# Side-chain substitutions in an antibody against a winged helix-turn-helix protein

A helical surface that mixes acidic, basic and nonpolar side chains poses a chemical problem: a binder must cover the nonpolar patches while compensating the charged groups for the water they lose. The target here, a winged helix-turn-helix domain-containing protein from Chloroflexota, presents such a surface to an antibody Fv. All structures and binding outcomes below are computed, not measured.

Target sequence: MVDKRRDSINEKKIMAQHPDPKKKGVRISQEKYDIMRAAILEALHEHPQLKFQELAKIVEEKLSGRFDGSILWYMTAVKLDMEVKKEIERVPGTRPHLLRLVKS

Starting antibody: VH: QITLKESGPTLVKPTQTLTLTCTFSGFSFSTDKVIVSWIRQPPGKALEWLASIYWRGIKYNNPSLKSRLTVTKDTSKNQVVLTMTNMDPVDTATYYCARSRLKFLLGLNFDVWGQGTLVTVSS VL: DIQMTQSPSSLSTSVGDRVTITCRASQGISKFLAWYQQKPGKAPKLLIYAADNLESGVASRFSGSGSGTDFTFTISSLQPEDVATYFCQQYLREPPTFGQGTKLEIK

Modelled complex:
């Protein structure tokens, strides 16, 4: 009997971490992580500061029909991990919180 | 018509600082979502990305050269300037500036290049 | 850094022949890959972006394919003006990195 899990076993995964150390990370496909990260970065280069809901609309427009999975779910997971990795940050003192690229 | 042109010294002594200017036309940081990058090519070798500057001023440097590189822009003059400190003979290369546009996911694919300028680092 | 490995390093073939060049990334880059043509003493010219999208003004005999780590560049029918070095470049992660190139000559 052919092992149908073989293709999924070979898929590379990444642990996307949460900024709150009390919360668990999630394991997601490296390819989906990279695509989502690229979309988030593109959106924030186009729009220097965005509310989360604005970011979600832009990312949905970029990836609709081209992404396998829930765009909002993956965007949330990847955005949180990008905050951990200091690629994006919340703008201090804003309500609702605005997101921006971290300056290198 | 979009053009970019590199200008600056063609001969530099070891330890000196290189300053190159990219002057471009046919697009502007004020009206276009563009990225201008510096890329070099040593004779007979692969291209090496040095630095990029986005139209809003965000900058990225090659980590292997980070402390040596400064990139700045002058939007009103349509110029980008690269400064590279402590030059060494291994830095002898043709230096290019190139444009990319922010389009479908990540924009560092370089659609217009300058002609390049050969910089020789020698005593 | 993501390493880009091209094959072959050089190629000599005849006008009208099909040319195939491959590029392998050291880790997955999805479709974030570009192909360039560079003639001696000239700046590179972008031919293909996003692995398989032909840049405006580029001849239709050029094409690309692939995703992940393995990519192919094809010239469907080699023309005399295609003598050049061809190289791939990933743009998923900084630093963007380039292949060493494939020198294409005509017999």
């Amino acid at each position: 009997m052919v092992d149908k899990r073989r293709d999924s076993i070979n898929e590379k995964k990444i642990m996307a971490q949460h900024p709150d150390p009390k919360k668990k990370g999630v394991r997601i496909s490296q390819e989906k992580y990279d695509i989502m990260r690229a979309a988030i970065l593109e959106a924030l280069h186009e729009h220097p500061q965005l509310k989360f809901q604005e970011l979600a609309k832009i990312v949905e427009e970029k990836l609709s029909g081209r992404f396998d999975g829930s765009i909002l779910w993956y965007m949330t997971a990847v955005k949180l991990d990008m905050e951990v990795k200091k690629e994006i940050e919340r703008v201090p003192g804003t309500r609702p919180h605005l997101l921006r690229l971290v300056k290198s | 018509q979009i053009t970019l042109k590199e200008s600056g010294p063609t001969l530099v002594k070891p330890t000196q600082t290189l300053t190159l200017t990219c002057t471009f036309s046919g697009f502007s940081f004020s009206t276009d979502k563009v990225i201008v990058s510096w890329i070099r090519q040593p004779p007979g070798k692969a291209l090496e990305w040095l630095a990029s500057i986005y139209w809003r001023g965000i900058k990225y440097n090659n980590p292997s050269l980070k402390s040596r590189l400064t990139v700045t822009k002058d939007t009103s003059k349509n110029q980008v300037v690269l400064t590279m400190t402590n030059m060494d003979p291994v830095d002898t290369a043709t230096y290019y500036c190139a444009r990319s546009r922010l389009k479908f996911l990540l924009g560092l694919n370089f659609d217009v290049w300058g002609q390049g300028t050969l910089v020789t680092v020698s005593s | 850094d993501i390493q880009m490995t091209q094959s072959p390093s050089s190629l000599s073939t005849s006008v009208g022949d099909r040319v195939t060049i491959t590029c392998r990334a050291s880790q997955g880059i999805s479709k974030f890959l570009a192909w360039y043509q560079q003639k001696p003493g000239k700046a590179p010219k972008l031919l293909i972006y996003a692995a398989d999208n032909l840049e405006s003004g580029v001849a239709s005999r050029f094409s690309g394919s692939g995703s992940g780590t393995d990519f192919t560049f094809t010239i469907s029918s080699l023309q005399p003006e295609d003598v050049a070095t061809y190289f791939c470049q990933q743009y998923l992660r900084e630093p963007p990195t380039f292949g060493q190139g494939t020198k294409l000559e005509i017999k």

Residues are numbered sequentially along each chain, not by an antibody convention. Each round compares one substitution with the parent sequence, meaning the best design up to that point.

1. Heavy-chain Y54->N replaces a CDR-H2 ring that rests against target H45. Model output: greatly impaired binding to the target. The variant cannot be placed reliably, so its contacts are unknown. Asparagine probably lacks the broad surface that tyrosine offers the histidine.

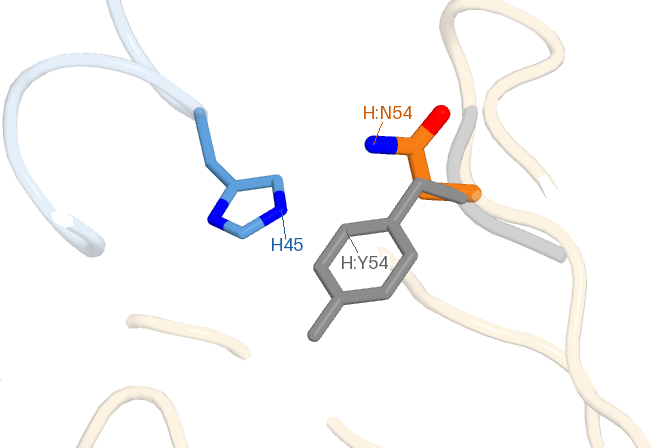
Heavy-chain Y54->N near target H45, laid onto the parent's pose, with the old side chain gray, the new one orange and the target residue blue. Each close-up shows one of several predicted models, with close polar atoms joined by dashes; a bond that most other predictions lack is treated as absent in the text.

2. Light-chain L92->Y alters a CDR-L3 residue lying against target D34. The substitution is likely a setback for predicted binding. Tyrosine hydrogen-bonds to target D34 and, through its backbone, to target R37, but heavy-chain Y60 loses its hydrogen bond to target H45. Accommodating the larger ring may strain the fit.

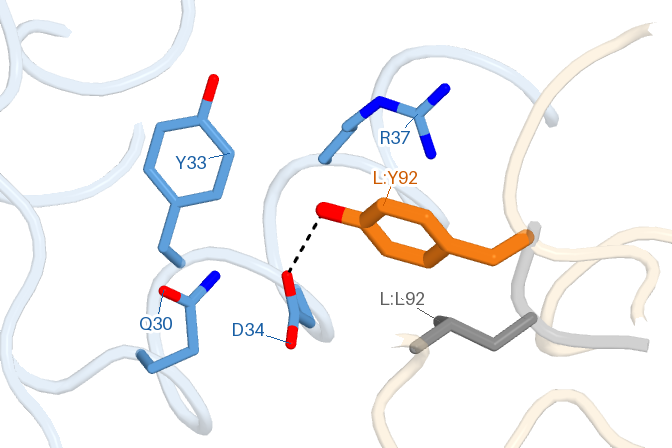
Light-chain L92->Y with target Q30, Y33, D34 and R37.

3. Heavy-chain R56->Q changes a CDR-H2 arginine that touches target P48 and hydrogen-bonds to the backbone of target E46. Predicted affinity increases relative to the parent sequence, and the substitution is carried forward. Glutamine bonds to the backbone of target H45 instead, suggesting that a shorter, neutral side chain suits this end of the helix.

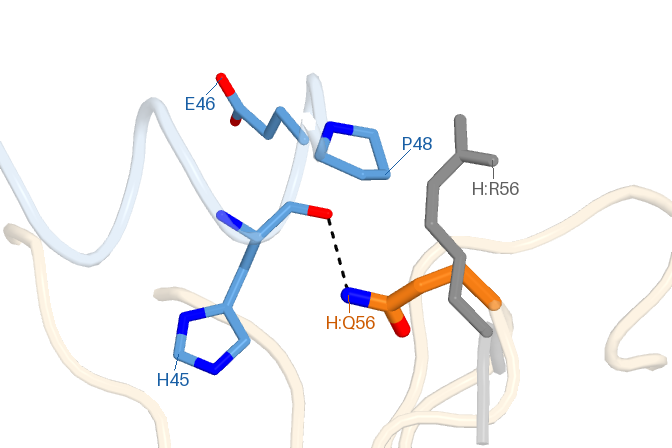
Heavy-chain R56->Q with target H45, E46 and P48.

4. Light-chain I29->L exchanges isomers at a CDR-L1 position with no persistent target contact. The variant is expected to bind on par with the parent sequence, which is retained. Leucine also stays clear of the target. Heavy-chain Y60 gains packing against target H45 while heavy-chain L102 loses it against target E42, changes that may offset each other.

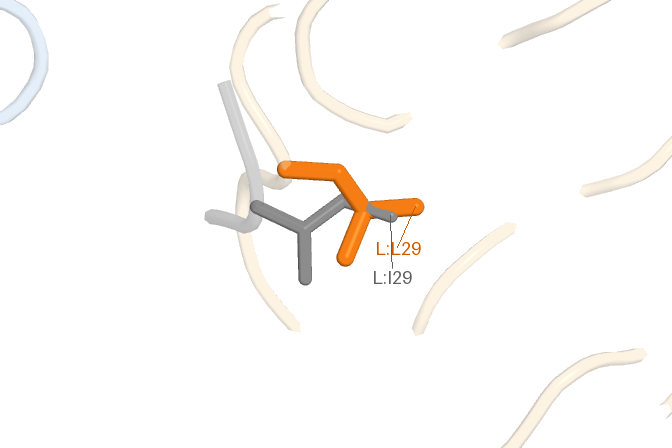
The site of light-chain I29->L.

5. Light-chain L92->F replaces the leucine beside target D34, whose backbone in this parent also hydrogen-bonds to target R37. The model reports impaired binding. Phenylalanine keeps both interactions, and light-chain S30 gains contact with target D34, so the contacts do not explain the decline. Together with round 2, it suggests that aromatic bulk fits poorly here.

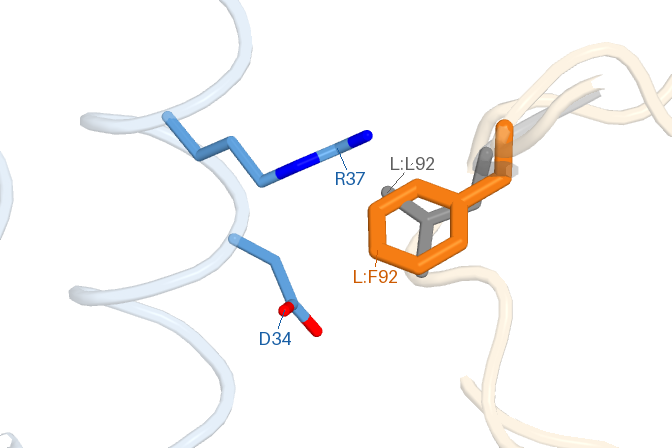
Light-chain L92->F with target D34 and R37.

6. Heavy-chain Y60->F removes the hydroxyl from a CDR-H2 tyrosine that hydrogen-bonds to target H45. The prediction is a setback. The ring now lies against target H45 and S104, but this packing apparently cannot replace the polar bond.

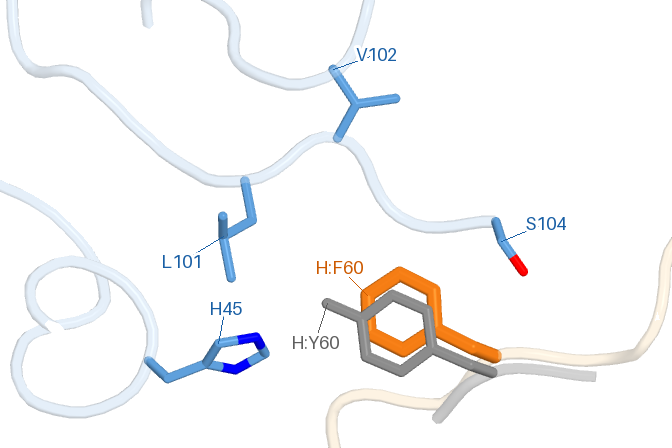
Heavy-chain Y60->F with target H45, L101, V102 and S104.

7. Heavy-chain Y54->H puts a smaller ring in place of the tyrosine against target H45. Computed affinity falls sharply relative to the parent sequence. No dependable bound arrangement emerges, which leaves the cause uncertain, but aromatic character alone seems insufficient.

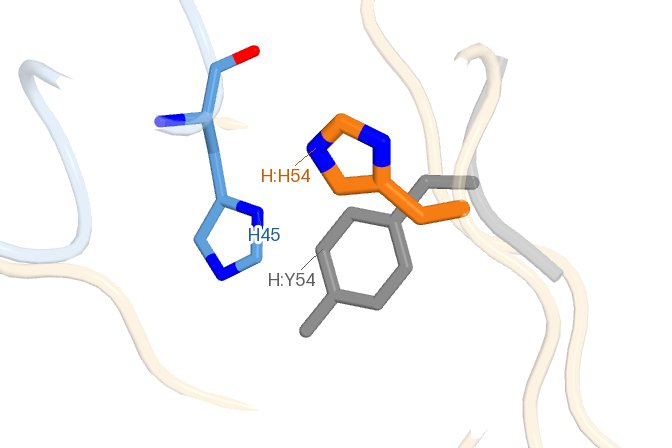
Heavy-chain Y54->H with target H45.

8. Heavy-chain G107->R adds a long side chain in CDR-H3, where glycine makes no lasting target contact. The variant is predicted to bind more strongly and becomes the parent sequence. Arginine reaches target H45, against which heavy-chain Y60 and L102 also gain packing. Light-chain S30 meets target E31, while heavy-chain L106 leaves target A38. The arginine plausibly fills space that glycine leaves empty.

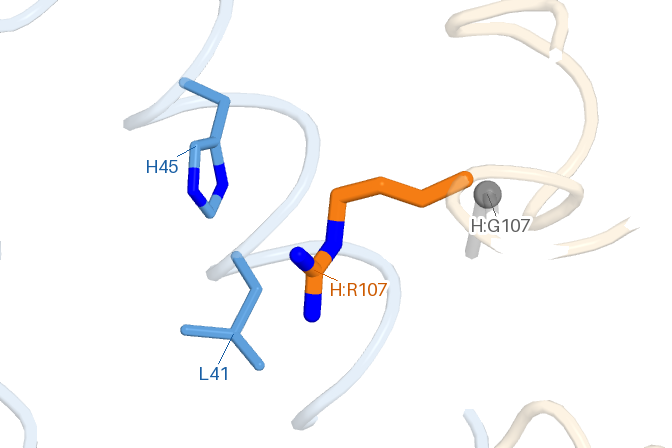
Heavy-chain G107->R with target L41 and H45.

9. Light-chain I29->P replaces a residue that now just grazes target D34. Model output: severely impaired binding. Proline makes no sustained target contact, and heavy-chain L102 loses touch with target E46. Since leucine is tolerated here, the likely cause is proline's constrained backbone distorting CDR-L1.

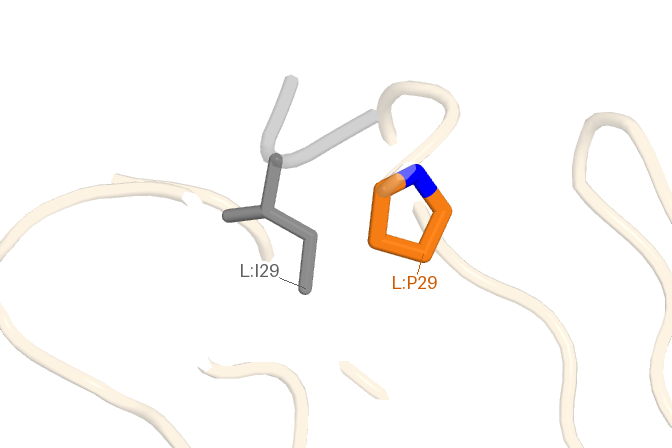
The site of light-chain I29->P.

10. Heavy-chain L102->Y enlarges a CDR-H3 residue nestled among target E42, H45 and E46. This is likely a major setback for modelled binding. Tyrosine keeps these neighbors and hydrogen-bonds to the backbone of target E42, while the antibody shifts and light-chain Q27 bonds to target D34. The ring may be too large to fit without displacing the rest of the interface.

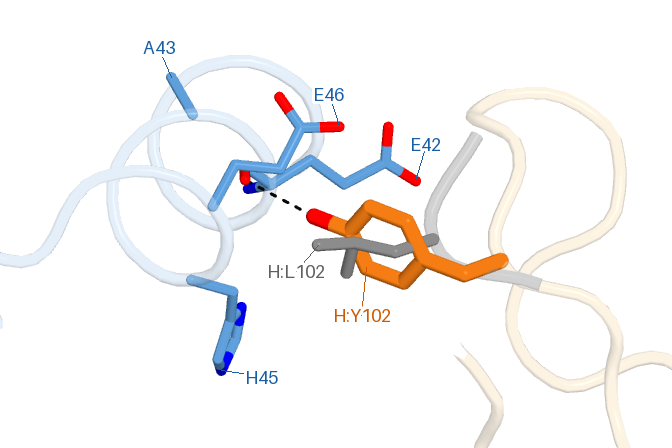
Heavy-chain L102->Y with target E42, A43, H45 and E46.

11. Heavy-chain K33->Q neutralizes a CDR-H1 lysine that lies against target E46 and forms a salt bridge with it. Predicted affinity rises relative to the parent sequence, and the substitution is kept. Glutamine only brushes target E46, but heavy-chain K103 takes over the salt bridge. Heavy-chain I58 also gains contact with target L101, and light-chain R93 approaches the like-charged target K12. The glutamate may be better served by the lysine from CDR-H3.

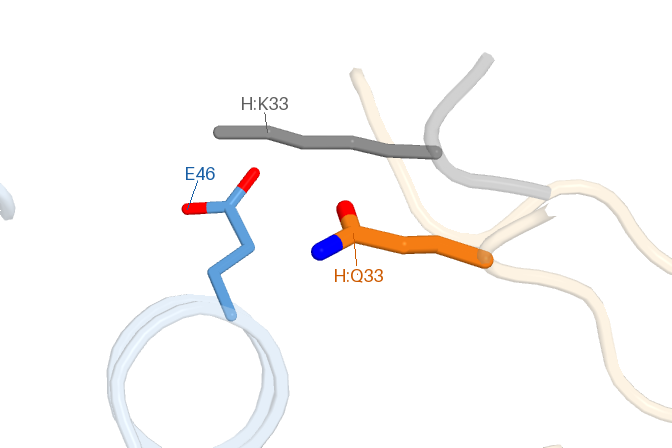
Heavy-chain K33->Q with target E46.

12. Heavy-chain K103->Y replaces the lysine now paired with target E46. The variant is expected to show weaker binding than the parent sequence. Tyrosine touches and hydrogen-bonds to the glutamate, but the antibody moves, and among other changes heavy-chain I58 parts from target L101. A neutral hydrogen bond seems an inadequate replacement for this charge pair.

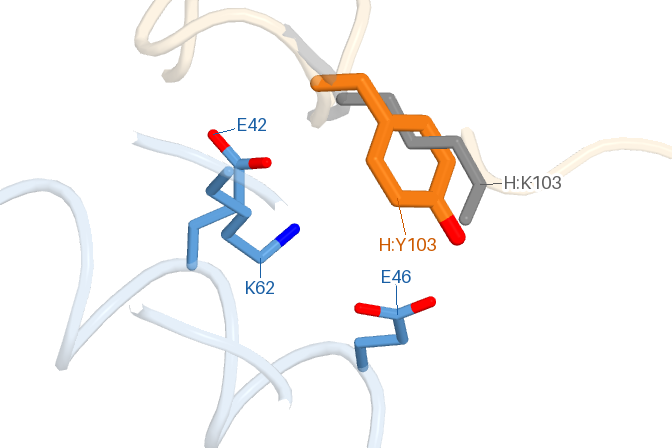
Heavy-chain K103->Y with target E42, E46 and K62.

13. Light-chain R93->Y changes a CDR-L3 arginine that rests against target D34 in a salt bridge, close to the positive target K12. The model predicts impaired binding. Tyrosine settles against target R37, the binding orientation changes, and light-chain Q27 loses its hydrogen bond to target K12. Losing the salt bridge probably outweighs any relief of repulsion.

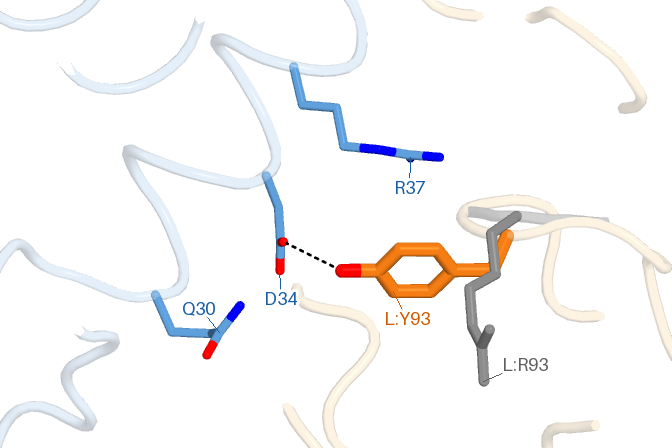
Light-chain R93->Y with target Q30, D34 and R37, the parent laid onto the variant's pose.

14. Light-chain R93->T puts a small polar residue in place of that same partner of target D34. This is a predicted setback. Threonine scarcely reaches target R37, and the antibody again shifts, with light-chain S30 hydrogen-bonding to target D34. That both a large and a small neutral residue fall short points to the value of arginine's charge.

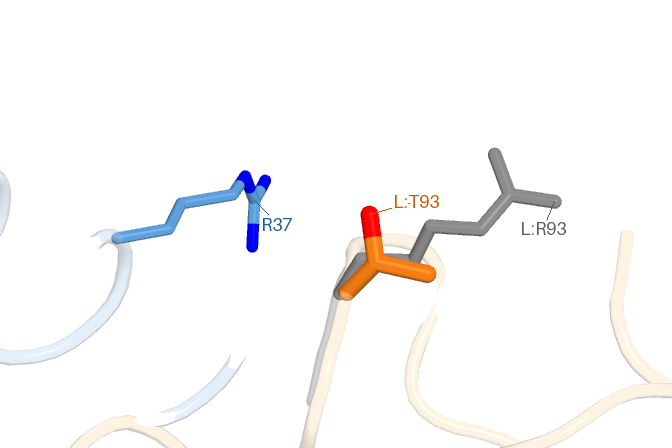
Light-chain R93->T with target R37, the parent laid onto the variant's pose.

15. Heavy-chain R107->A truncates an arginine that, in the current parent, contacts target A38 and sits near the like-charged target R37. Computed affinity decreases steeply relative to the parent sequence. Alanine makes no stable contact, heavy-chain I58 leaves target L101, and light-chain E94 loses its salt bridge with target R37. Like glycine, alanine is probably too short to support this part of the interface.

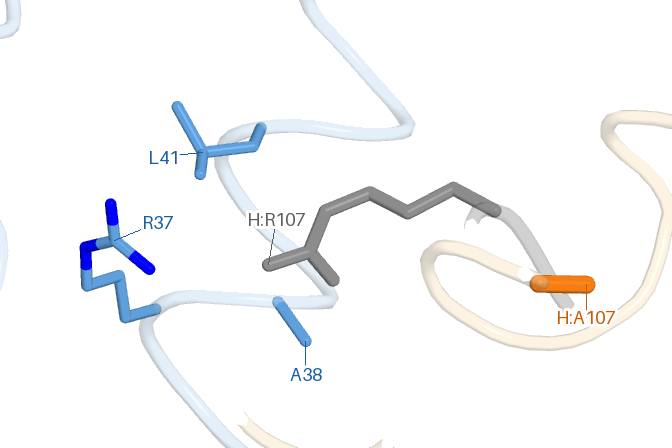
Heavy-chain R107->A with target R37, A38 and L41.

16. Heavy-chain Y54->H recurs in the updated parent, where tyrosine still leans on target H45. The variant is expected to bind far more weakly. Histidine here touches target H45 and hydrogen-bonds to its side chain and backbone. However, heavy-chain W55 trades its packing on that residue for a backbone hydrogen bond, heavy-chain Q56 loses its own bond there, and heavy-chain L102 leaves target E42. The new bonds apparently do not repay the rearrangement around them.

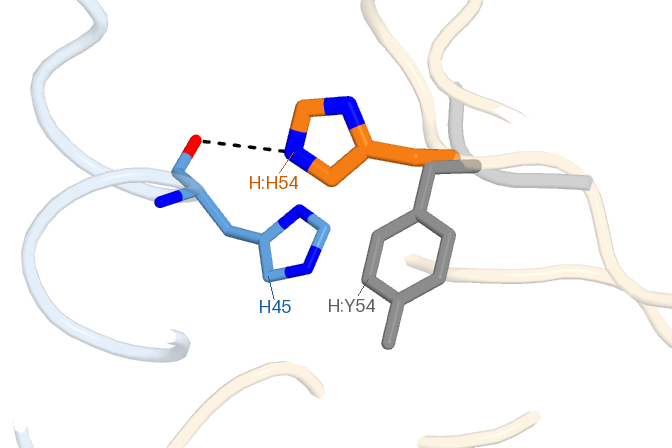
Heavy-chain Y54->H with target H45.

17. Heavy-chain L102->V shortens the leucine that spans target E42, H45 and E46. Model output: impaired binding to the target. Valine retains only target E42, and heavy-chain I58 and R107 lose contacts, although light-chain S30 gains one with target I35. With valine seemingly too short and tyrosine too bulky, leucine appears to match the available space.

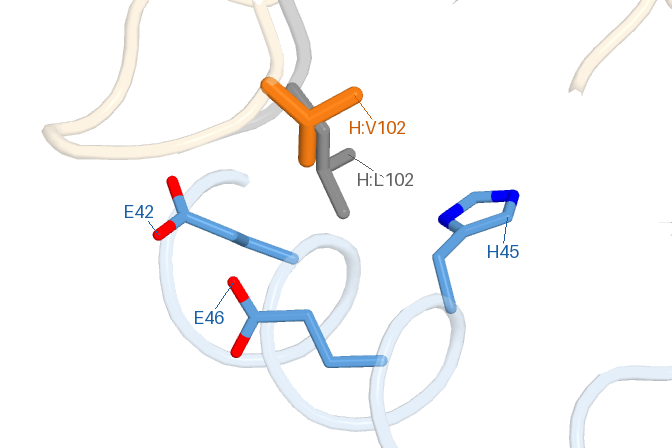
Heavy-chain L102->V with target E42, H45 and E46.

The best design in the series combines heavy-chain K33->Q, R56->Q and G107->R with an unchanged light chain. Its predicted binding is far better than that of the starting antibody, and its interface is modelled with confidence.

Final antibody: VH: QITLKESGPTLVKPTQTLTLTCTFSGFSFSTDQVIVSWIRQPPGKALEWLASIYWQGIKYNNPSLKSRLTVTKDTSKNQVVLTMTNMDPVDTATYYCARSRLKFLLRLNFDVWGQGTLVTVSS VL: DIQMTQSPSSLSTSVGDRVTITCRASQGISKFLAWYQQKPGKAPKLLIYAADNLESGVASRFSGSGSGTDFTFTISSLQPEDVATYFCQQYLREPPTFGQGTKLEIK

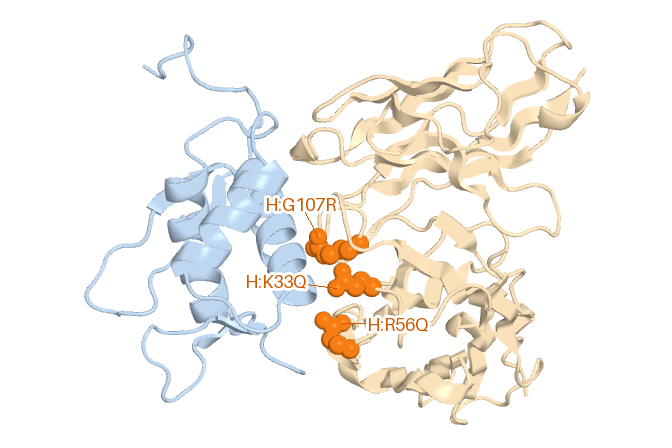
The whole final complex, with the target pale blue, the antibody pale orange and the side chains that differ from the start as orange spheres.

The predictions favor a binder that surrounds target H45 with closely fitted side chains. On the heavy chain, these are the large rings of Y54 and W55, the hydroxyl-bearing Y60, a neutral Q56 that bonds to the target backbone, and a medium-sized aliphatic L102. Heavy-chain L105 covers target A38 and A39, the CDR-H3 backbone hydrogen-bonds to target E42, and heavy-chain I58 meets target L101. Heavy-chain position 107 benefits from arginine, probably for its reach.

Around this core, the favored design pairs charges: heavy-chain K103 with target E46, light-chain R93 with target D34, and light-chain E94 with target R37. Heavy-chain position 33, by contrast, does better as glutamine than as lysine. The predictions argue against neutralizing heavy-chain K103 or light-chain R93, shrinking heavy-chain Y54 or R107, resizing heavy-chain L102, and placing an aromatic ring at light-chain position 92 or proline at light-chain position 29. They favor preserving the fit of neighboring residues over adding a hydrogen bond at its expense.